Biochemist: The target is a histidine phosphatase family protein from Actinomycetes, possibly a single domain of it.

Target: MTVIHFVQHAEKQSTAGDPGLTEHGHRQAANAAAQFRSLGITNLYSSPLRRALETARPFASATGRTICQDESLRERMNWDGLLARSDFLSDWNRSTRDRDYWPRVGESSRAAGERLRSFVLSVQDIPGLVVVVTHGGVTVDLLRTLLGDDNLPPSLIADGVPPCAITTLDGLQVTSLPFKAPTGRELVARNPNCGPDETTF

Starting nanobody, numbered sequentially like the target: EVQLVESGGGLVQPGGSLRLSCVGSGRTLSSYVMGWYRQAPGQEPEFLARIFPVGIIEYADSVKGRFTISRDLAKSTVYLQMDYLKPEDTAVYYCNAYDLKTEEDAWGQGTQVTVSS

Here is the predicted structure of the unmutated complex.
Amino acid sequence: MTVIHFVQHAEKQSTAGDPGLTEHGHRQAANAAAQFRSLGITNLYSSPLRRALETARPFASATGRTICQDESLRERMNWDGLLARSDFLSDWNRSTRDRDYWPRVGESSRAAGERLRSFVLSVQDIPGLVVVVTHGGVTVDLLRTLLGDDNLPPSLIADGVPPCAITTLDGLQVTSLPFKAPTGRELVARNPNCGPDETTF
Amino acid sequence: EVQLVESGGGLVQPGGSLRLSCVGSGRTLSSYVMGWYRQAPGQEPEFLARIFPVGIIEYADSVKGRFTISRDLAKSTVYLQMDYLKPEDTAVYYCNAYDLKTEEDAWGQGTQVTVSS
């Protein structure tokens, strides 16, 4: 079975068309890529969109792999500036609520999810660990297809995958979600040796 | 709201094993992401393991291969089996229940694990 790490692209600039990363986005991408340096990655794929390619470059440097671009890794909707921003966002929100709604630019959530599922199947003959740099919307669309909405946090569906967050599959089995886990910060207040204001001890 | 009580902590020699239990009450555990965390004095809390309603299991790299999370939904209980314990595993261990729909969580009061000769 092929293990796939889907990596959400780093923070992008907010302009229309095909924006690249912000300066902070470049730092995010470098930090994320460093974690993969020793993992024995067999293949590196990326969406052809600039924000994904720029995120993938540090991964290529860290792992020694060539970036393989794949059109099936594109975002569900990409704002090209021809629609007013409000119309684009309205279509985005509607396609999120109704998985079968086809927006004026792009495709439905269901179609995008199935497209990425087909990509997963297409790489199953690659033994080892595959890294895929892609987008938050299409990754959620895949997760909705594989797990159903009731098994995903509403905020993940609404907001997408955070920058550089990782979703892991073994075959078609989801083994790691880009879930924003509880940090346990409140535990500091409960441990009497960790806080100056421990009123209960 | 769900209420959680951890048990099974104690003193154990290096290389030994312990099994922690977390019993939930108030609501069924089937709709929660159940997790284990620990905190040693003077350190940040550390995520250890979690199990999702659909059975997806995640481990921190520091415990992968040594710790095993499981659950018995009929008993409203989540377990953490800890093998090959080391002195650095000494900490208070906490159970967490995270409601996927409300995105709110609940914590137990903790159980002490001490690994010492």

Structural biologist: The structures and binding effects, however plausible, are computed predictions and not measurements.

Biochemist: Does E58W in the binder's CDR2 give tighter binding than the starting design, our first reference?

Structural biologist: No, predicted binding is weaker. E58 hydrogen-bonds to the target's S176 and the backbone of L177. Tryptophan lacks the carboxylate that makes those bonds, and the mutant cannot be placed reliably on the target.

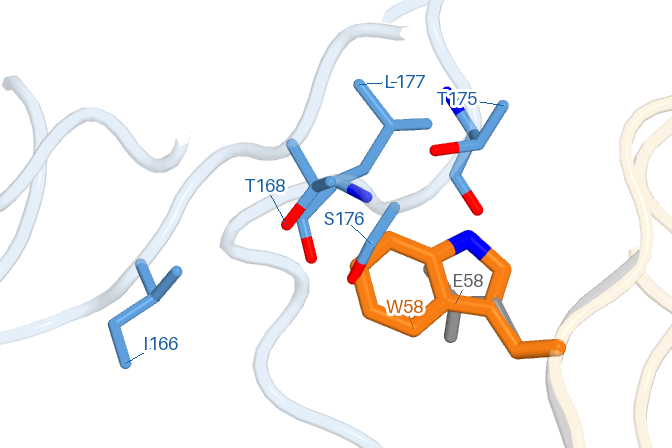
E58W overlaid on the reference pose near S176 and L177, with the old side chain gray, the new one orange and target residues blue. In every panel, a dashed line is a polar contact in that particular model; the text counts only contacts that most of the models share.

Biochemist: How would you rate I56M in CDR2 together with L100M in CDR3?

Structural biologist: Most likely negative for affinity. I56 rests against the target's V174, T175 and L177, and L100 against N151 and P153. Flexible methionines may fit less snugly than branched side chains, but the mutant's pose is uncertain, and neither substitution can be singled out.

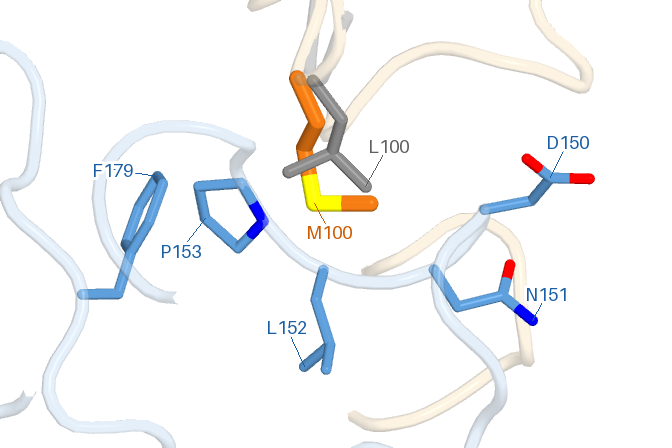
L100M near the target's N151 and P153.

Biochemist: Is binding preserved, improved or reduced by K101H with D105N, both in CDR3?

Structural biologist: Preserved, by prediction. K101's salt bridge to the target's D150 gives way to a histidine that only grazes D150 and P154. N105 keeps the contact with target P182 and removes a negative charge near E186, while the binder's N96 loses P182. The effects may cancel or may all be small. The reference stays.

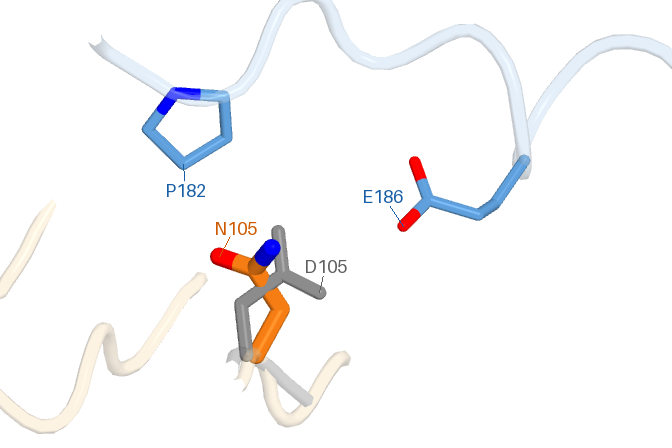
D105N beside the target's P182 and E186.

Biochemist: Does the CDR3 mutant E103A bind more tightly?

Structural biologist: No, it is expected to bind more weakly. E103 lies along the target's P153, P154 and S155, hydrogen-bonding to both the side chain and backbone of S155. Alanine's methyl group cannot make those bonds, which may be why no dependable pose emerges.

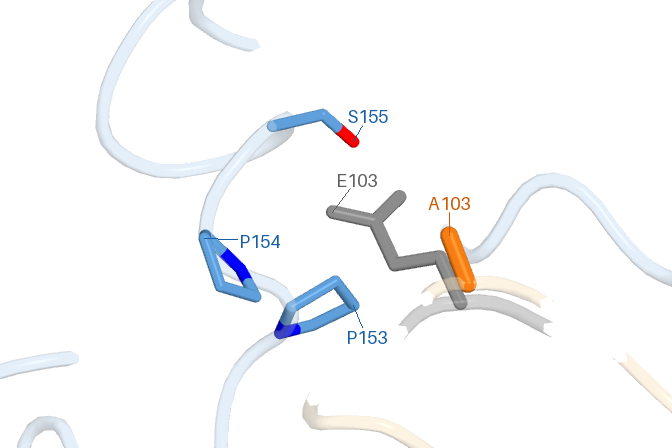
E103A overlaid on the reference pose near P153, P154 and S155.

Biochemist: What is your rating for E58M?

Structural biologist: Probably negative for predicted affinity, with the binding mode unresolved. Methionine is close to glutamate in length but a poor hydrogen-bond partner for the target's S176 and L177. This suggests that the trouble with tryptophan goes beyond bulk.

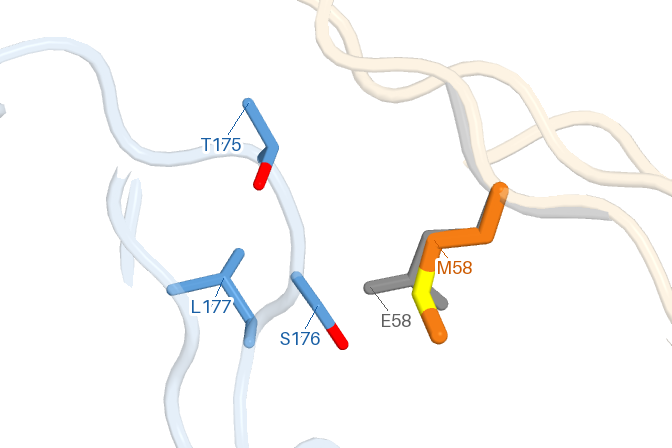
E58M overlaid on the reference pose near T175, S176 and L177.

Biochemist: What happens to binding with L100Y?

Structural biologist: It is predicted to fall. Leucine's compact fit against the target's N151 and P153 may not accommodate a phenol ring, though the mutant's placement is too uncertain to show that.

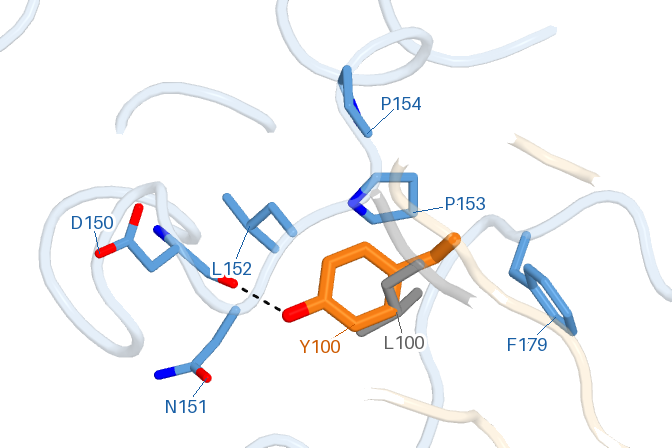
L100Y near the target loop from D150 to P154.

Biochemist: Does I56M combined with E58H bind more tightly than the reference?

Structural biologist: No, modelled binding is weaker, and the pose is unreliable. The pair alters both the packing against the target's V174, T175 and L177 and the hydrogen bonds to S176 and L177. Histidine is polar but shorter than glutamate and usually uncharged, so it may be a poor stand-in, though I56M could also contribute.

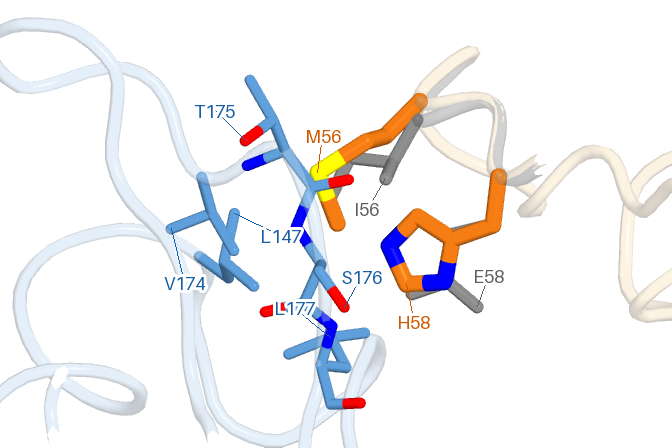
I56M and E58H overlaid on the reference pose near V174 through L177.

Biochemist: Is V54I in CDR2 positive, negative or null?

Structural biologist: Most likely positive for affinity. Valine touches the target's N151, and isoleucine keeps that contact while reaching L147. The extra carbon plausibly improves hydrophobic packing, even though the binder's I56 slips off L177. This mutant becomes the reference.

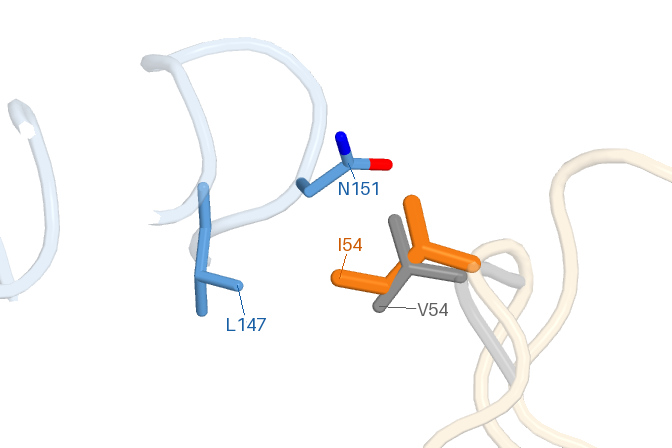
V54I beside the target's L147 and N151.

Biochemist: How does binding respond to F52W in CDR2 with D105E in CDR3?

Structural biologist: It is predicted to improve. W52 retains phenylalanine's contacts with the target's L177 and F179 and extends to P153, a good surface for an aromatic ring. The binder's I56 regains L177. E105 still touches target P182, and in this model its longer side chain avoids E186. Either substitution could be responsible, and both join the reference.

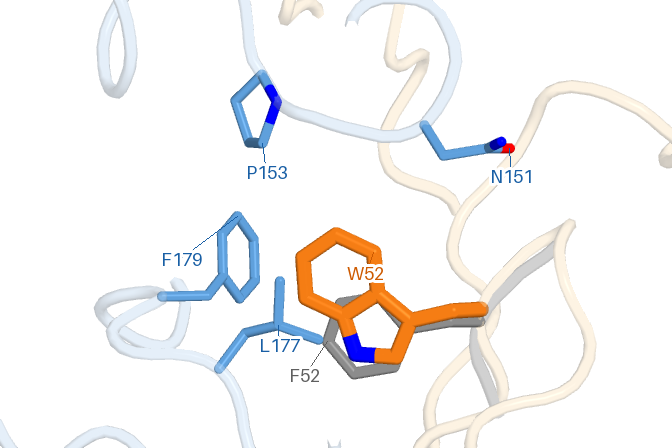
F52W among the target's P153, L177 and F179.

Biochemist: Does L100F with E103P tighten binding?

Structural biologist: No, predicted binding is far weaker, with no trustworthy pose. Phenylalanine puts a ring where leucine meets the target's N151 and P153. Proline gives up the hydrogen bonds to S155 and constrains the CDR3 backbone. Either could do harm.

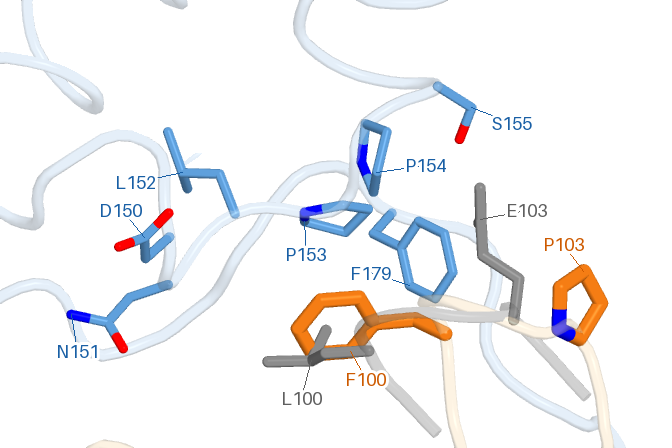
L100F and E103P along the target's N151 through S155.

Biochemist: How do you rate E103W?

Structural biologist: Strongly negative for predicted affinity. A large ring replaces the glutamate bonded to the target's S155, and the complex no longer models convincingly. Small and large replacements both fare poorly, which points to the carboxylate as the important feature.

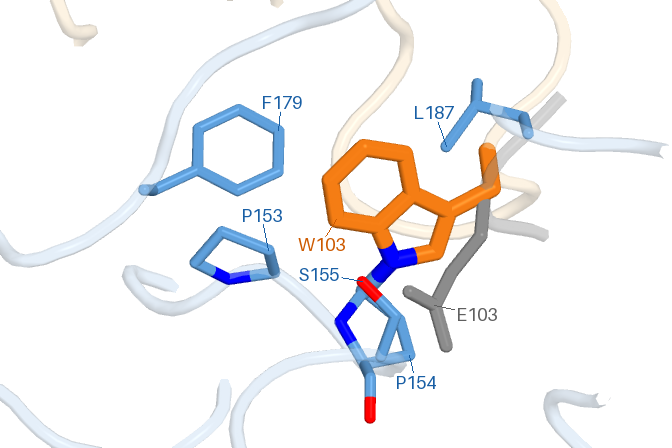
E103W near the target's P153, P154 and S155.

Biochemist: Is binding preserved, improved or reduced following N96F in CDR3?

Structural biologist: Improved, according to the prediction. Both residues touch the target's P182, but an aromatic face probably suits the proline ring better than an amide does. The binder's framework Y37 also shifts its packing from P182 to T183 and G184, gaining a hydrogen bond to the T183 backbone. The reference now includes F96.

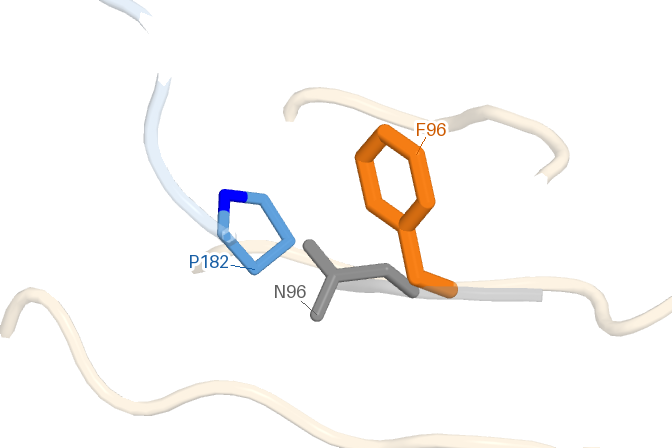
N96F beside the target's P182.

Biochemist: Does the CDR2 mutant R50D bind more tightly?

Structural biologist: No, computed binding is weaker. In the current reference, R50 lies against the target's K180 and hydrogen-bonds to the A181 backbone. Aspartate barely reaches K180, so reach and hydrogen bonding seem to matter more than an opposite charge. The binder's F47 picks up K180, but Y37 loses its bond to T183, Y98 leaves P182 and E103 leaves P153.

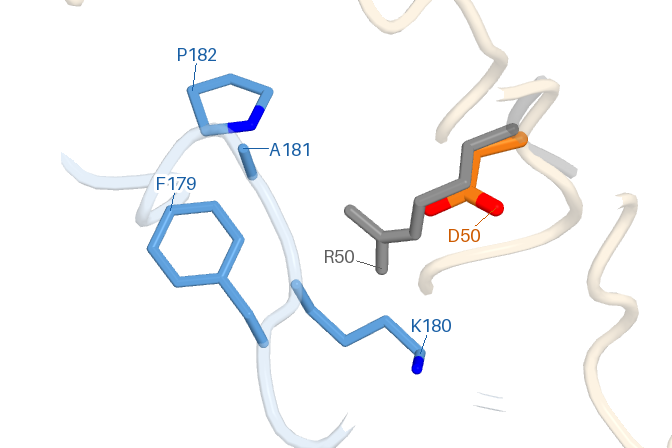
R50D near the target's K180 and A181.

Biochemist: What rating does K101R get?

Structural biologist: Most likely null for affinity. K101 now only brushes the target's P154, without its earlier salt bridge, and arginine does the same. The binder's I54, whose contact with L147 comes and goes, touches it here, to no clear benefit. The reference keeps lysine.

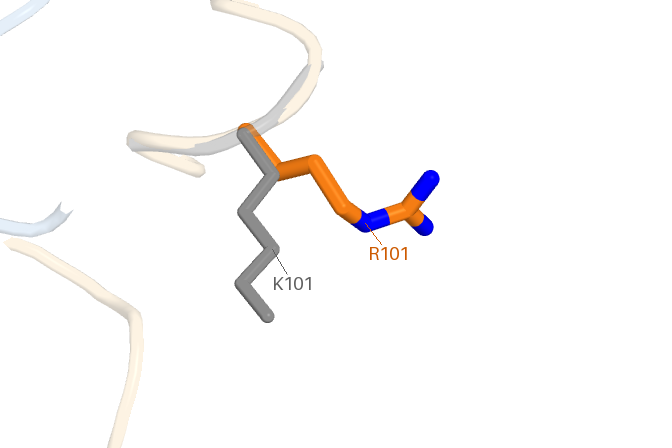
K101R, with no target residue close enough to be drawn.

Biochemist: What does R50W together with Y98D in CDR3 do to binding?

Structural biologist: It is predicted to reduce it sharply. W50 spreads across the target's F179 through P182 but lacks arginine's hydrogen bond to A181. Y98 covers F179, A181 and P182, whereas D98 hardly meets P182. The binder's F47 gains A181 and I54 gains L147, while I56 loses L147 and Y37 its bond to T183. Replacing a ring with a charge on this nonpolar patch looks costly, but the two effects cannot be separated.

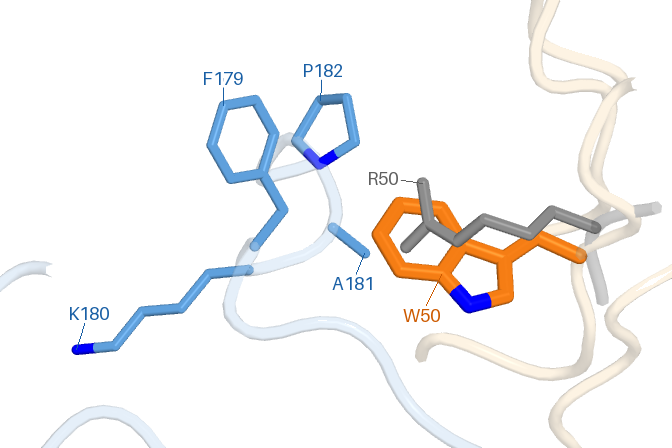
R50W alongside the target's F179 through P182.

Biochemist: Does F96W bind more tightly than the reference?

Structural biologist: No, it is expected to be weaker. Tryptophan keeps the target's P182 and adds F179, and the binder's P45 and Y98 gain G184 and P153, respectively. However, Y37 loses its packing against T183 and G184 and its bond to T183. The larger ring seems to undo the arrangement that phenylalanine supports.

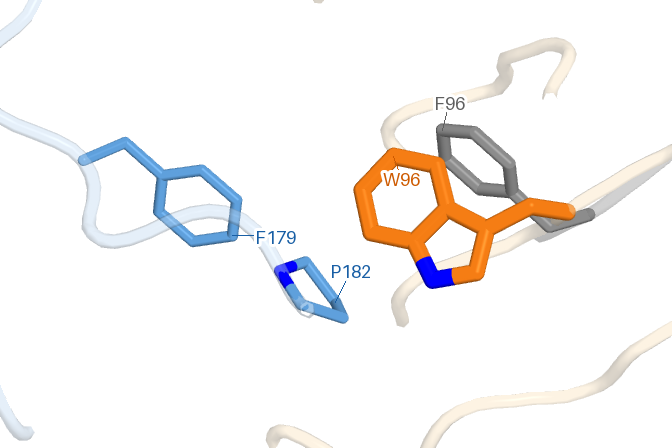
F96W beside the target's F179 and P182.

Biochemist: And your rating for I54D?

Structural biologist: Most likely negative for affinity, and by a wide margin. Isoleucine sits against the target's N151, near L147. A charge probably suits that partly hydrophobic spot badly, though the mutant has no credible pose to inspect.

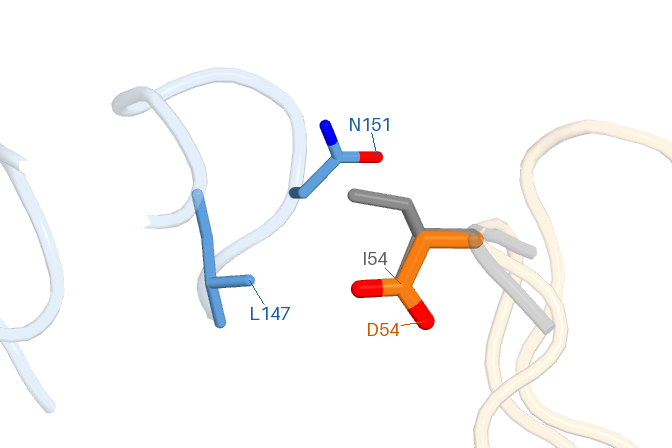
I54D overlaid on the reference pose near L147 and N151.

Biochemist: Which design is best overall?

Structural biologist: The one carrying F52W, V54I, N96F and D105E. Its predicted binding is far better than the starting design's, and its interface is modelled with confidence.

Final nanobody: EVQLVESGGGLVQPGGSLRLSCVGSGRTLSSYVMGWYRQAPGQEPEFLARIWPIGIIEYADSVKGRFTISRDLAKSTVYLQMDYLKPEDTAVYYCFAYDLKTEEEAWGQGTQVTVSS

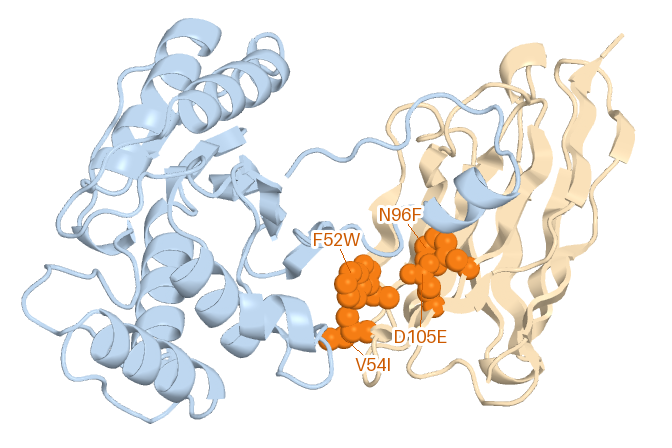
The final complex, with the target pale blue, the binder pale orange and side chains that differ from the start as orange spheres.

Biochemist: What does this target want from a binder?

Structural biologist: The predictions favor well-fitted hydrophobic side chains between polar anchors. The binder's E58 bonds to target S176 and L177, E103 to S155, and R50 to the A181 backbone. Among the nonpolar positions, they favor isoleucine at 54 and 56, near target N151, L147 and V174, and leucine at 100 against P153. Aromatic rings at 52, 96 and 98 cover the target's L177, F179 and P182, although W52's benefit is only seen together with E105. Framework Y37, P45, Y94 and W107, all unchanged, hold the target stretch from P182 to R190.

Positions 101 and 105 look more tolerant, and E105 ends up near the target's like-charged E186 after all. The predictions argue against replacing the polar anchors, putting aspartate at hydrophobic positions, placing a ring at 100, or going beyond phenylalanine's size at 96.